# A nanobody against a PepSY domain-containing protein from Chryseobacterium

A strand tyrosine, contacted by both the nanobody's framework and its CDR3 loop, distinguishes this site on a PepSY domain-containing protein from Chryseobacterium. All structures and binding effects described here are computed rather than measured.

Target sequence, possibly a single domain: MITKEQALEIVKQYLQDRKREYISIDEKDEIYYQEQKMINYGKYEDKIRNIFVVTYYLEGYQEPIPQFVIVDAETGEVHCTYTKHGYAEEWEDDDEL

Starting nanobody: QVQLVESGGGMVQPGGSLRLSCAASGFTFSDYQMSWVRRAPGKGPEWVSDIEADSGEIWYADSVKGRFTISRDNAKNTLYLQMNSLKPEDTALYYCARIVLTPREVGDHWGQGTQVTVSS

The predicted pose of the binder on its target:
């Protein structure tokens, strides 16, 4: 199982690779482990996995907008990023099609 | 144990209408925001609409605004999606979902889905 510090570094690299800007990211003391979560999207669809949630924030009008990055606790793979109304993919940028 | 059961799907011609229902059990329905999520053949999930507890704030994806209406009846533990002016691109498996997103808890529970097919 990876550590919270490893999960944080994985997410920082994941965001850098995708050129995702952010105003802040929660540090290891604010990174939460969750057991036995059903994965409903991606490689592990319909599998139960242990995960870390690493939250980063975008600038918002009245308050920061949280983005929730889901990291596999065993493999260190990023499963997805939950946004308020969807998922972000590894290649997800604004798609004009 | 959260249980969500969708119904009301079927085959319909373009321009037609369908009403989806979702029966919820195993949790206090009135405490949770509820969502409709659809998955078209060969594509990833698309969030369609969200409704806050007590029928408060509602959100629609741009692709369905003006055509779809989400609602809930907390006394009956039931979520609804009224779909009007249906198009072939609305063909998908439609899931009722309870999605929780906070730094301390991220989780989603989906039903089995109900199929909507829009074709001539």
């Amino acid at each position: 199982m990876i550590t919270k510090e490893q999960a944080l570094e994985i997410v920082k690299q994941y965001l850098q690779d995708r050129k995702r800007e952010y105003i802040s990211i929660d540090e290891k003391d604010e990174i939460y482990y969750q057991e036995q979560k059903m994965i409903n999207y991606g490689k592990y669809e319909d599998k139960i996995r242990n995960i870390f949630v690493v939250t980063y924030y975008l600038e918002g009008y009245q308050e920061p907008i949280p983005q929730f990055v889901i990291v596999d606790a065993e493999t260190g793979e990023v499963h997805c990023t939950y946004t308020k109304h969807g998922y972000a993919e590894e290649w997800e940028d604004d798609d004009e099609l | 144990q959260v249980q969500l059961v969708e119904s009301g799907g079927g085959m319909v011609q373009p321009g037609g209408s369908l009403r989806l229902s979702c029966a919820a059990s195993g949790f206090t329905f009135s405490d949770y925001q509820m969502s409709w999520v659809r998955r078209a053949p060969g594509k990833g999930p698309e969030w369609v609409s969200d409704i806050e507890a007590d029928s408060g704030e509602i959100w629609y994806a741009d692709s369905v605004k003006g055509r779809f209406t989400i609602s809930r009846d907390n006394a009956k533990n039931t979520l609804y999606l009224q779909m009007n002016s249906l198009k072939p691109e609305d063909t998908a498996l439609y899931y009722c979902a309870r999605i929780v997103l906070t730094p301390r808890e991220v989780g989603d529970h989906w039903g089995q889905g109900t199929q909507v097919t829009v074709s001539s």

Numbering is sequential along each chain and follows no antibody scheme. The tyrosine is target Tyr82, and the binder meets it with Trp47, Leu101, Val106 and Asp108. Nearby, binder CDR2 faces target His85. Each design is made from, and compared with, the running best.

## CDR3 beside target Lys37 and Gln34

S55D/G107D ranks higher than the starting nanobody and becomes the running best. In CDR3, Gly107 only grazes target Lys37, whereas Asp107 forms a salt bridge with it. CDR2 position 55 has no stable contact before or after. The new charge pair is the likelier source of the gain, although this design does not separate the substitutions.

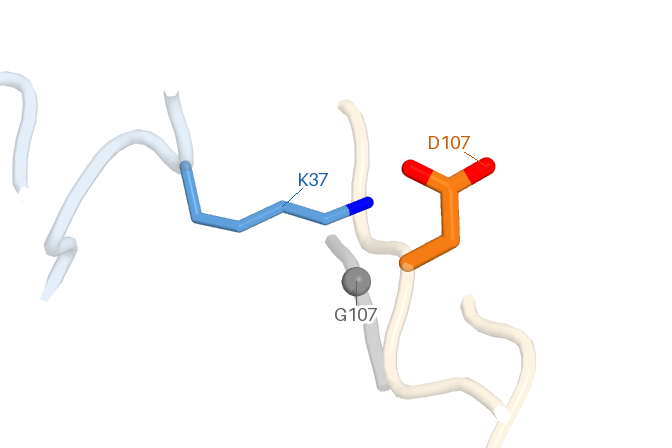
G107D is shown with the old side chain in gray, the new one in orange and target Lys37 in blue. Each close-up shows one of several predicted models, with close polar atoms joined by dashes; the text counts only contacts that most of the models share.

With E105Y, predicted affinity is higher, and the substitution is carried forward. The CDR3 glutamate hardly reaches target Gln34, while the tyrosine rests against it, so the larger contact surface may account for the gain.

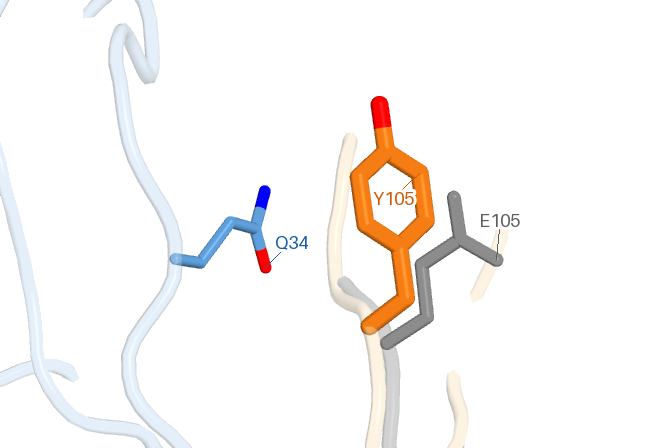
E105Y is shown beside target Gln34.

## CDR2 and CDR3 across target His85 and Phe68

W59T/L101F scores far below the running best and is discarded. Originally, binder Trp59 lies against target His85, and binder Leu101 against target Phe68 and Tyr82. The altered nanobody cannot be placed reliably on the target, so contacts cannot show whether the smaller CDR2 residue or the bulkier CDR3 residue is responsible.

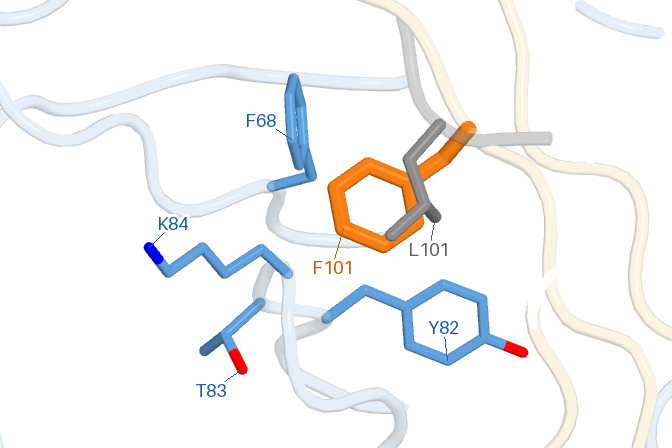
L101F is shown with target Phe68, Tyr82, Thr83 and Lys84.

D50Y/T102W/R104I is a poorer predicted binder and is not kept. Binder position 50 exchanges a hydrogen bond to target His85 for packing against Lys84 and His85. In CDR3, Trp102 only brushes target Phe68, and Ile104 meets target Tyr32 as arginine does. The added bulk seems to buy little, but no single substitution can be blamed.

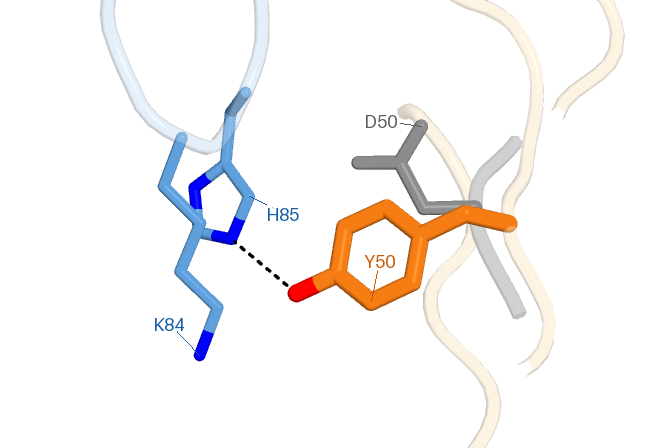
D50Y is shown with target Lys84 and His85.

Predicted binding is much weaker with Q33P/W59Y/P103T, which is dropped. Binder Tyr59 still meets target His85, but binder position 103 shifts from target Phe68 to Thr55. Binder Val106 also leaves Phe68, and Pro33 in CDR1 makes no stable contact. Adding one proline and removing another may reshape the loops.

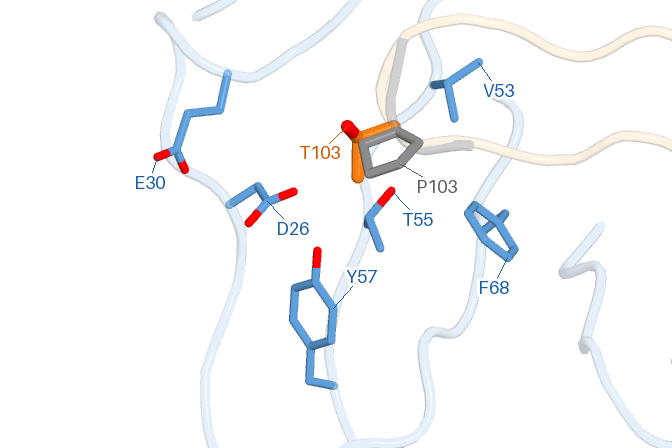
P103T is shown with target Asp26, Glu30, Val53, Thr55, Tyr57 and Phe68.

## Polar contacts and the edge at target Tyr32

D108N ranks far lower and is rejected. Binder Asp108, in CDR3, forms a salt bridge with target Lys37 and hydrogen bonds with target Asn40, Tyr82 and Tyr87. Of these, asparagine retains only the bond to Tyr82. The side chains are similar in size, which suggests that this network depends on a carboxylate, a better hydrogen-bond acceptor than an amide.

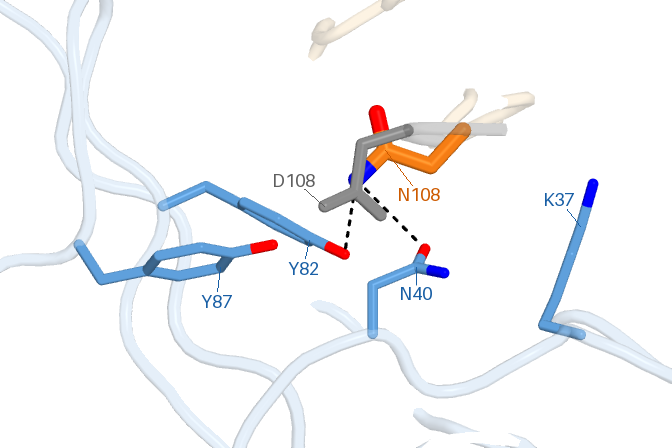
D108N is shown with target Lys37, Asn40, Tyr82 and Tyr87.

D50L leaves predicted affinity about unchanged, so the running best stands. Leucine gives up the hydrogen bond to target His85 and makes only marginal contact. Binder Trp59 gains a hydrogen bond to the same histidine, which may compensate.

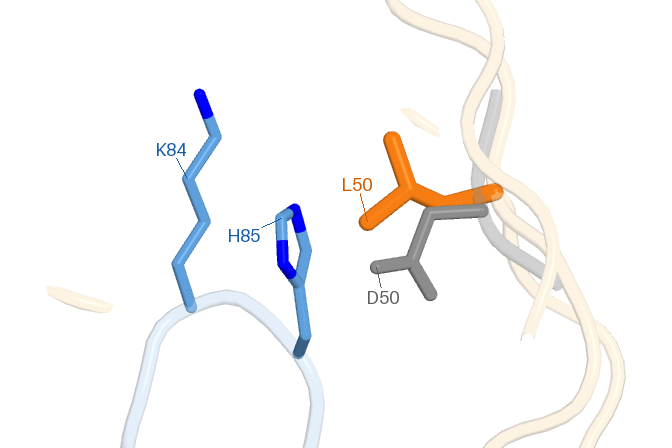
D50L is shown beside target Lys84 and His85.

R104E scores above the running best and replaces it. Both CDR3 side chains lie against target Tyr32, so the contacts do not explain the gain. Removing a positive charge from a loop that binds near target Lys37 is one possible reason.

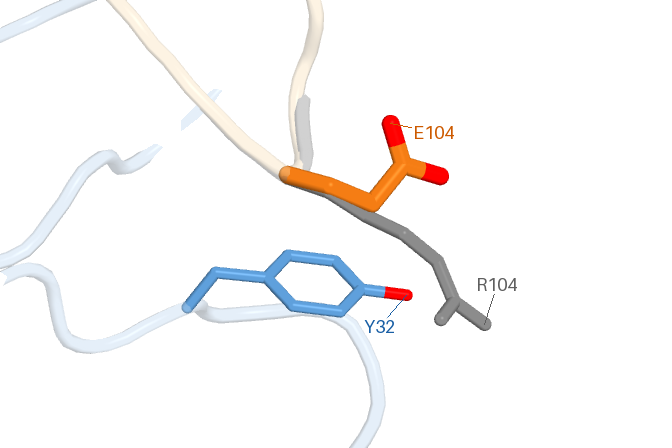
R104E is shown with target Tyr32.

L101P/D108N is a much poorer predicted binder and is set aside. No dependable model of the complex emerges. D108N is already damaging alone, and proline may additionally disturb the packing that binder Leu101 provides against target Phe68 and Tyr82.

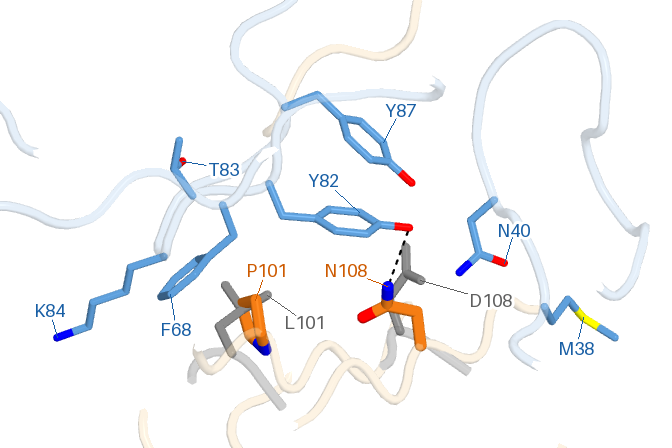
L101P/D108N is shown with target Met38, Asn40, Phe68, Tyr82, Thr83, Lys84 and Tyr87.

## CDR1 and CDR2 around target Lys84

Predicted binding is stronger with Q33Y/D50L/Y105E, which becomes the running best. Binder Leu50 trades the aspartate's hydrogen bond to target His85 for packing against target Lys84, which Tyr33 in CDR1 now touches lightly. The lysine also gains a salt bridge with binder Glu52 and contact with binder Leu101. Returning position 105 to glutamate loosens its contact with target Gln34.

Lysine has a hydrocarbon stem and a charged tip, and this arrangement plausibly suits both. Since D50L alone is neutral in the earlier background, the gain can be assigned only to the combination.

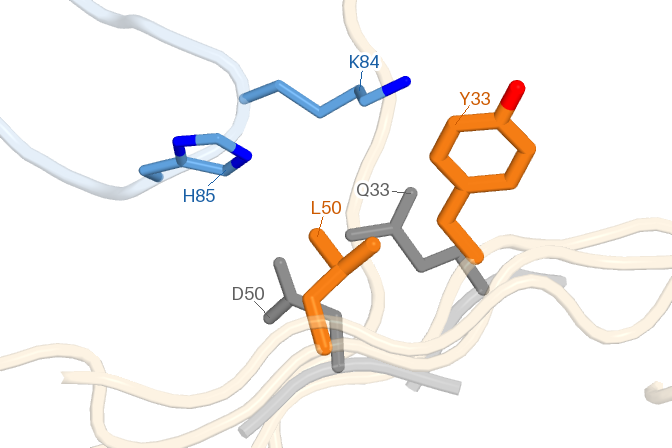
Q33Y/D50L is shown with target Lys84 and His85.

Y33E/L50Q ranks lower and is not retained. Binder Gln50 forms hydrogen bonds with target His85 and the Lys84 backbone, but binder Glu33 has no lasting contact, and positions 50 and 101 no longer pack against the lysine. The new polar bonds apparently do not repay the lost packing.

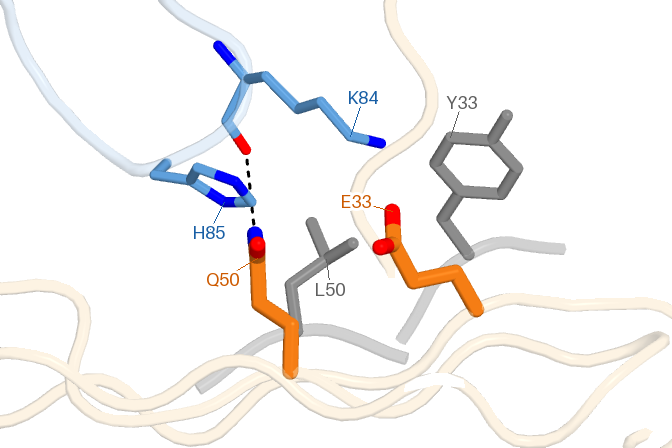
Y33E/L50Q is shown beside target Lys84 and His85.

## CDR3 along the target strands

With D107G, predicted affinity is far lower, and the aspartate stays. Glycine loses the salt bridge to target Lys37 and only skims target Tyr82, while backbone bonding to target Gln34 moves from binder Val106 to Pro103 and Glu104. This reversion isolates the value of Asp107, which probably supplies both charge pairing and a less flexible loop.

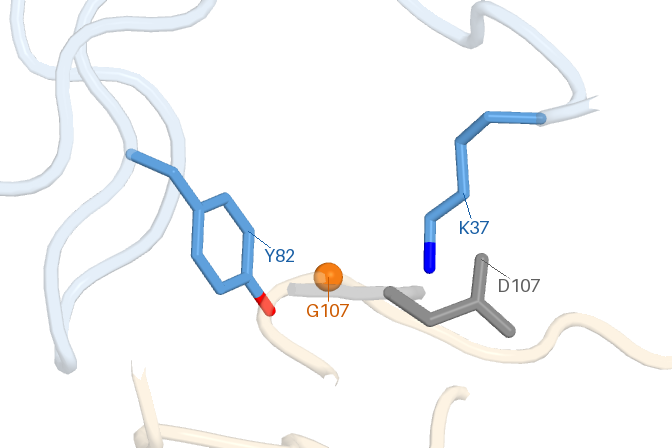
D107G is shown with target Lys37 and Tyr82.

L101I/E104H/D108E scores below the running best and is dropped. Binder Ile101 keeps target Phe68 and Tyr82 but loses Lys84, and binder Glu108 lacks the salt bridge to target Lys37 and the side-chain bond to Asn40. Binder His104 adds hydrogen bonds to target Tyr32 and Gln34. The individual effects remain unresolved.

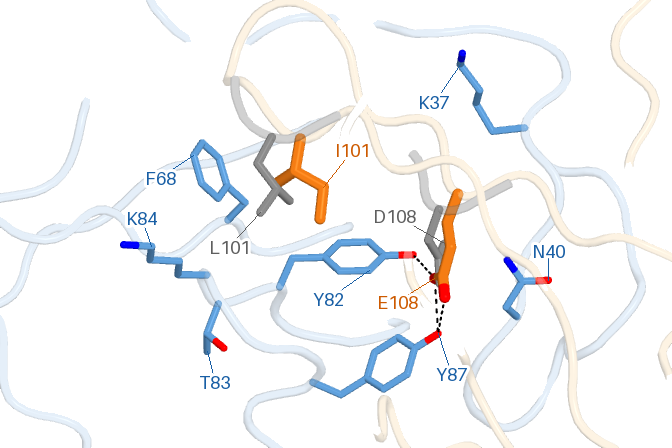
L101I/D108E is shown with target Lys37, Asn40, Phe68, Tyr82, Thr83, Lys84 and Tyr87.

V106Y makes predicted binding much weaker and is rejected. Binder Val106 sits in a hydrophobic patch of target Val53, Phe68, Ile70 and Tyr82. Tyrosine leaves Val53 and Phe68 and reaches target Ile51, while binder Asp107 and Asp108 both lose their salt bridges to target Lys37. The ring is probably too large and displaces the adjoining loop.

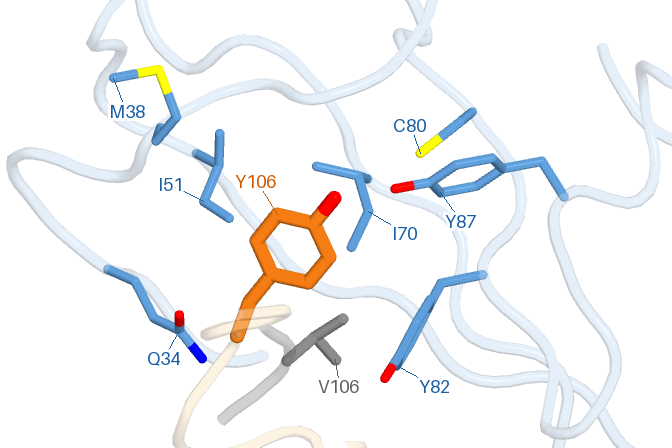
V106Y is shown with target Gln34, Met38, Ile51, Ile70, Cys80, Tyr82 and Tyr87.

L50D/E104R/D108E ranks far lower and is discarded. Binder Asp50 bonds to target His85 instead of packing against Lys84, and binder Arg104 reverses an earlier gain while still meeting target Tyr32. Binder Glu108 loses the links to target Lys37 and Tyr87, and framework Pro45 and Trp47 lose some packing. Several costs may accumulate here.

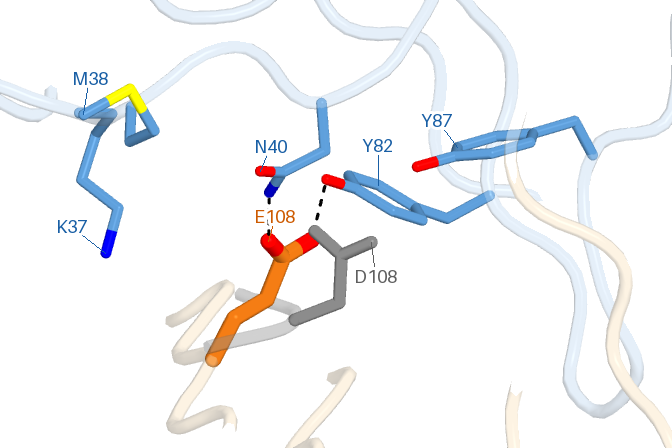
D108E is shown with target Lys37, Met38, Asn40, Tyr82 and Tyr87.

E104H/V106I is a poorer predicted binder and is not kept. Both positions retain their partners, but binder Leu101 loses target Lys84 and binder Asp107 loses its salt bridge. The extra carbon of isoleucine may nudge the loop, although the histidine could also contribute.

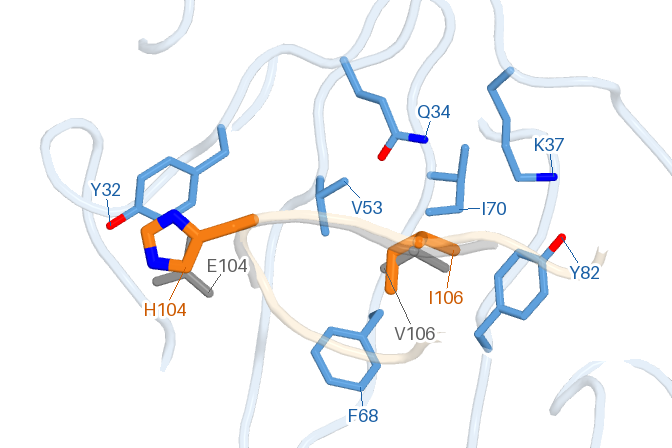
E104H/V106I is shown with target Tyr32, Gln34, Lys37, Val53, Phe68, Ile70 and Tyr82.

## The target's lysines and tyrosines

Predicted affinity is much lower for L50D/D107G, which is set aside. Binder position 50 again swaps packing against target Lys84 for a bond to His85, and neither binder position 107 nor 108 now pairs with target Lys37. D107G alone causes a large drop, so the share due to L50D is unclear.

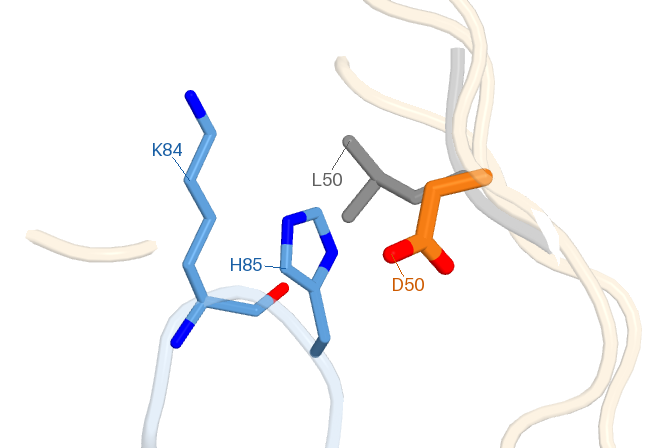
L50D is shown with target Lys84 and His85.

D108E alone ranks about level with the running best, which keeps aspartate. Glutamate loses the salt bridge to target Lys37 but preserves the hydrogen bonds to target Asn40, Tyr82 and Tyr87. Together with D108N, this suggests that the carboxylate's hydrogen bonds matter more than its salt bridge. The earlier losses involving D108E therefore seem to depend on the accompanying substitutions.

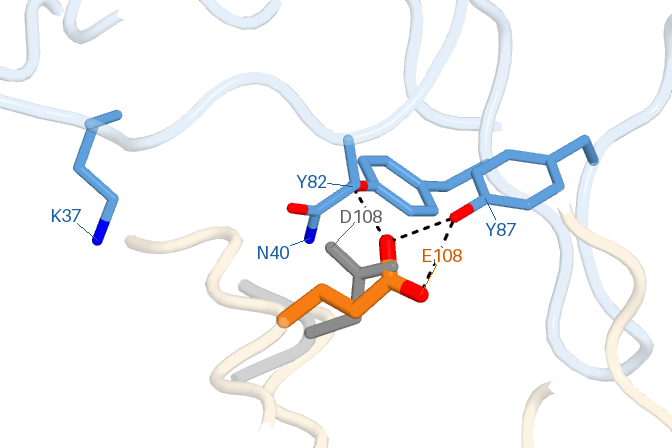
D108E is shown among target Lys37, Asn40, Tyr82 and Tyr87.

With E104M, predicted binding is essentially unchanged, and glutamate is retained. Methionine lies against target Tyr32 just as glutamate does. The benefit of R104E thus more likely comes from removing arginine than from adding an acid.

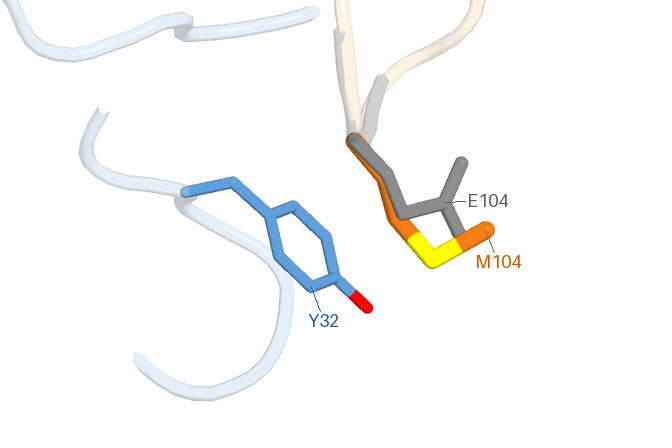
E104M is shown beside target Tyr32.

## The whole interface

The overall best design is the one produced by Q33Y/D50L/Y105E. It differs from the starting nanobody by Q33Y/D50L/S55D/R104E/G107D, ranks far higher, and has a confidently predicted interface.

Its sequence: QVQLVESGGGMVQPGGSLRLSCAASGFTFSDYYMSWVRRAPGKGPEWVSLIEADDGEIWYADSVKGRFTISRDNAKNTLYLQMNSLKPEDTALYYCARIVLTPEEVDDHWGQGTQVTVSS

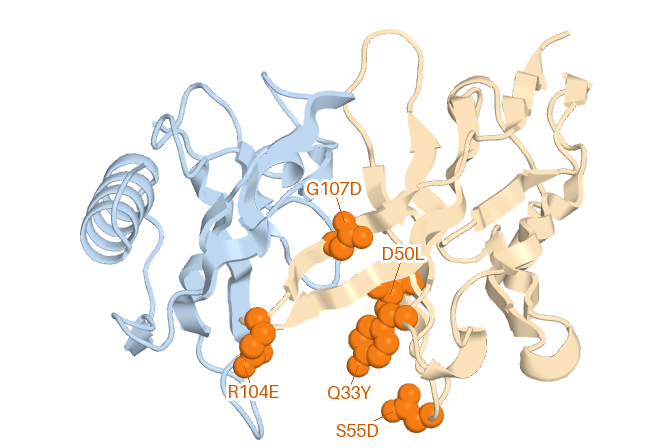
The whole complex is shown with the target in pale blue, the binder in pale orange and side chains that differ from the start as orange spheres.

The predictions favor a binder anchored by CDR3 positions 106 to 108. They prefer a compact valine at 106 for the hydrophobic patch, aspartate at 107 for target Lys37, and either aspartate or glutamate at 108 for target Asn40, Tyr82 and Tyr87. Binder position 104 is more permissive, with glutamate and methionine performing alike.

Around target Lys84, the favored combination is binder Tyr33, Leu50, Glu52 and Leu101, which offers nonpolar packing and an opposite charge. Binder Trp47, Trp59 and Pro103 add packing, although their individual contributions are untested.

The clearest choices to avoid for predicted affinity are tyrosine at 106, glycine at 107, asparagine at 108 and, less severely, arginine at 104. Designs that add or remove loop prolines also rank far lower, though each carries other substitutions.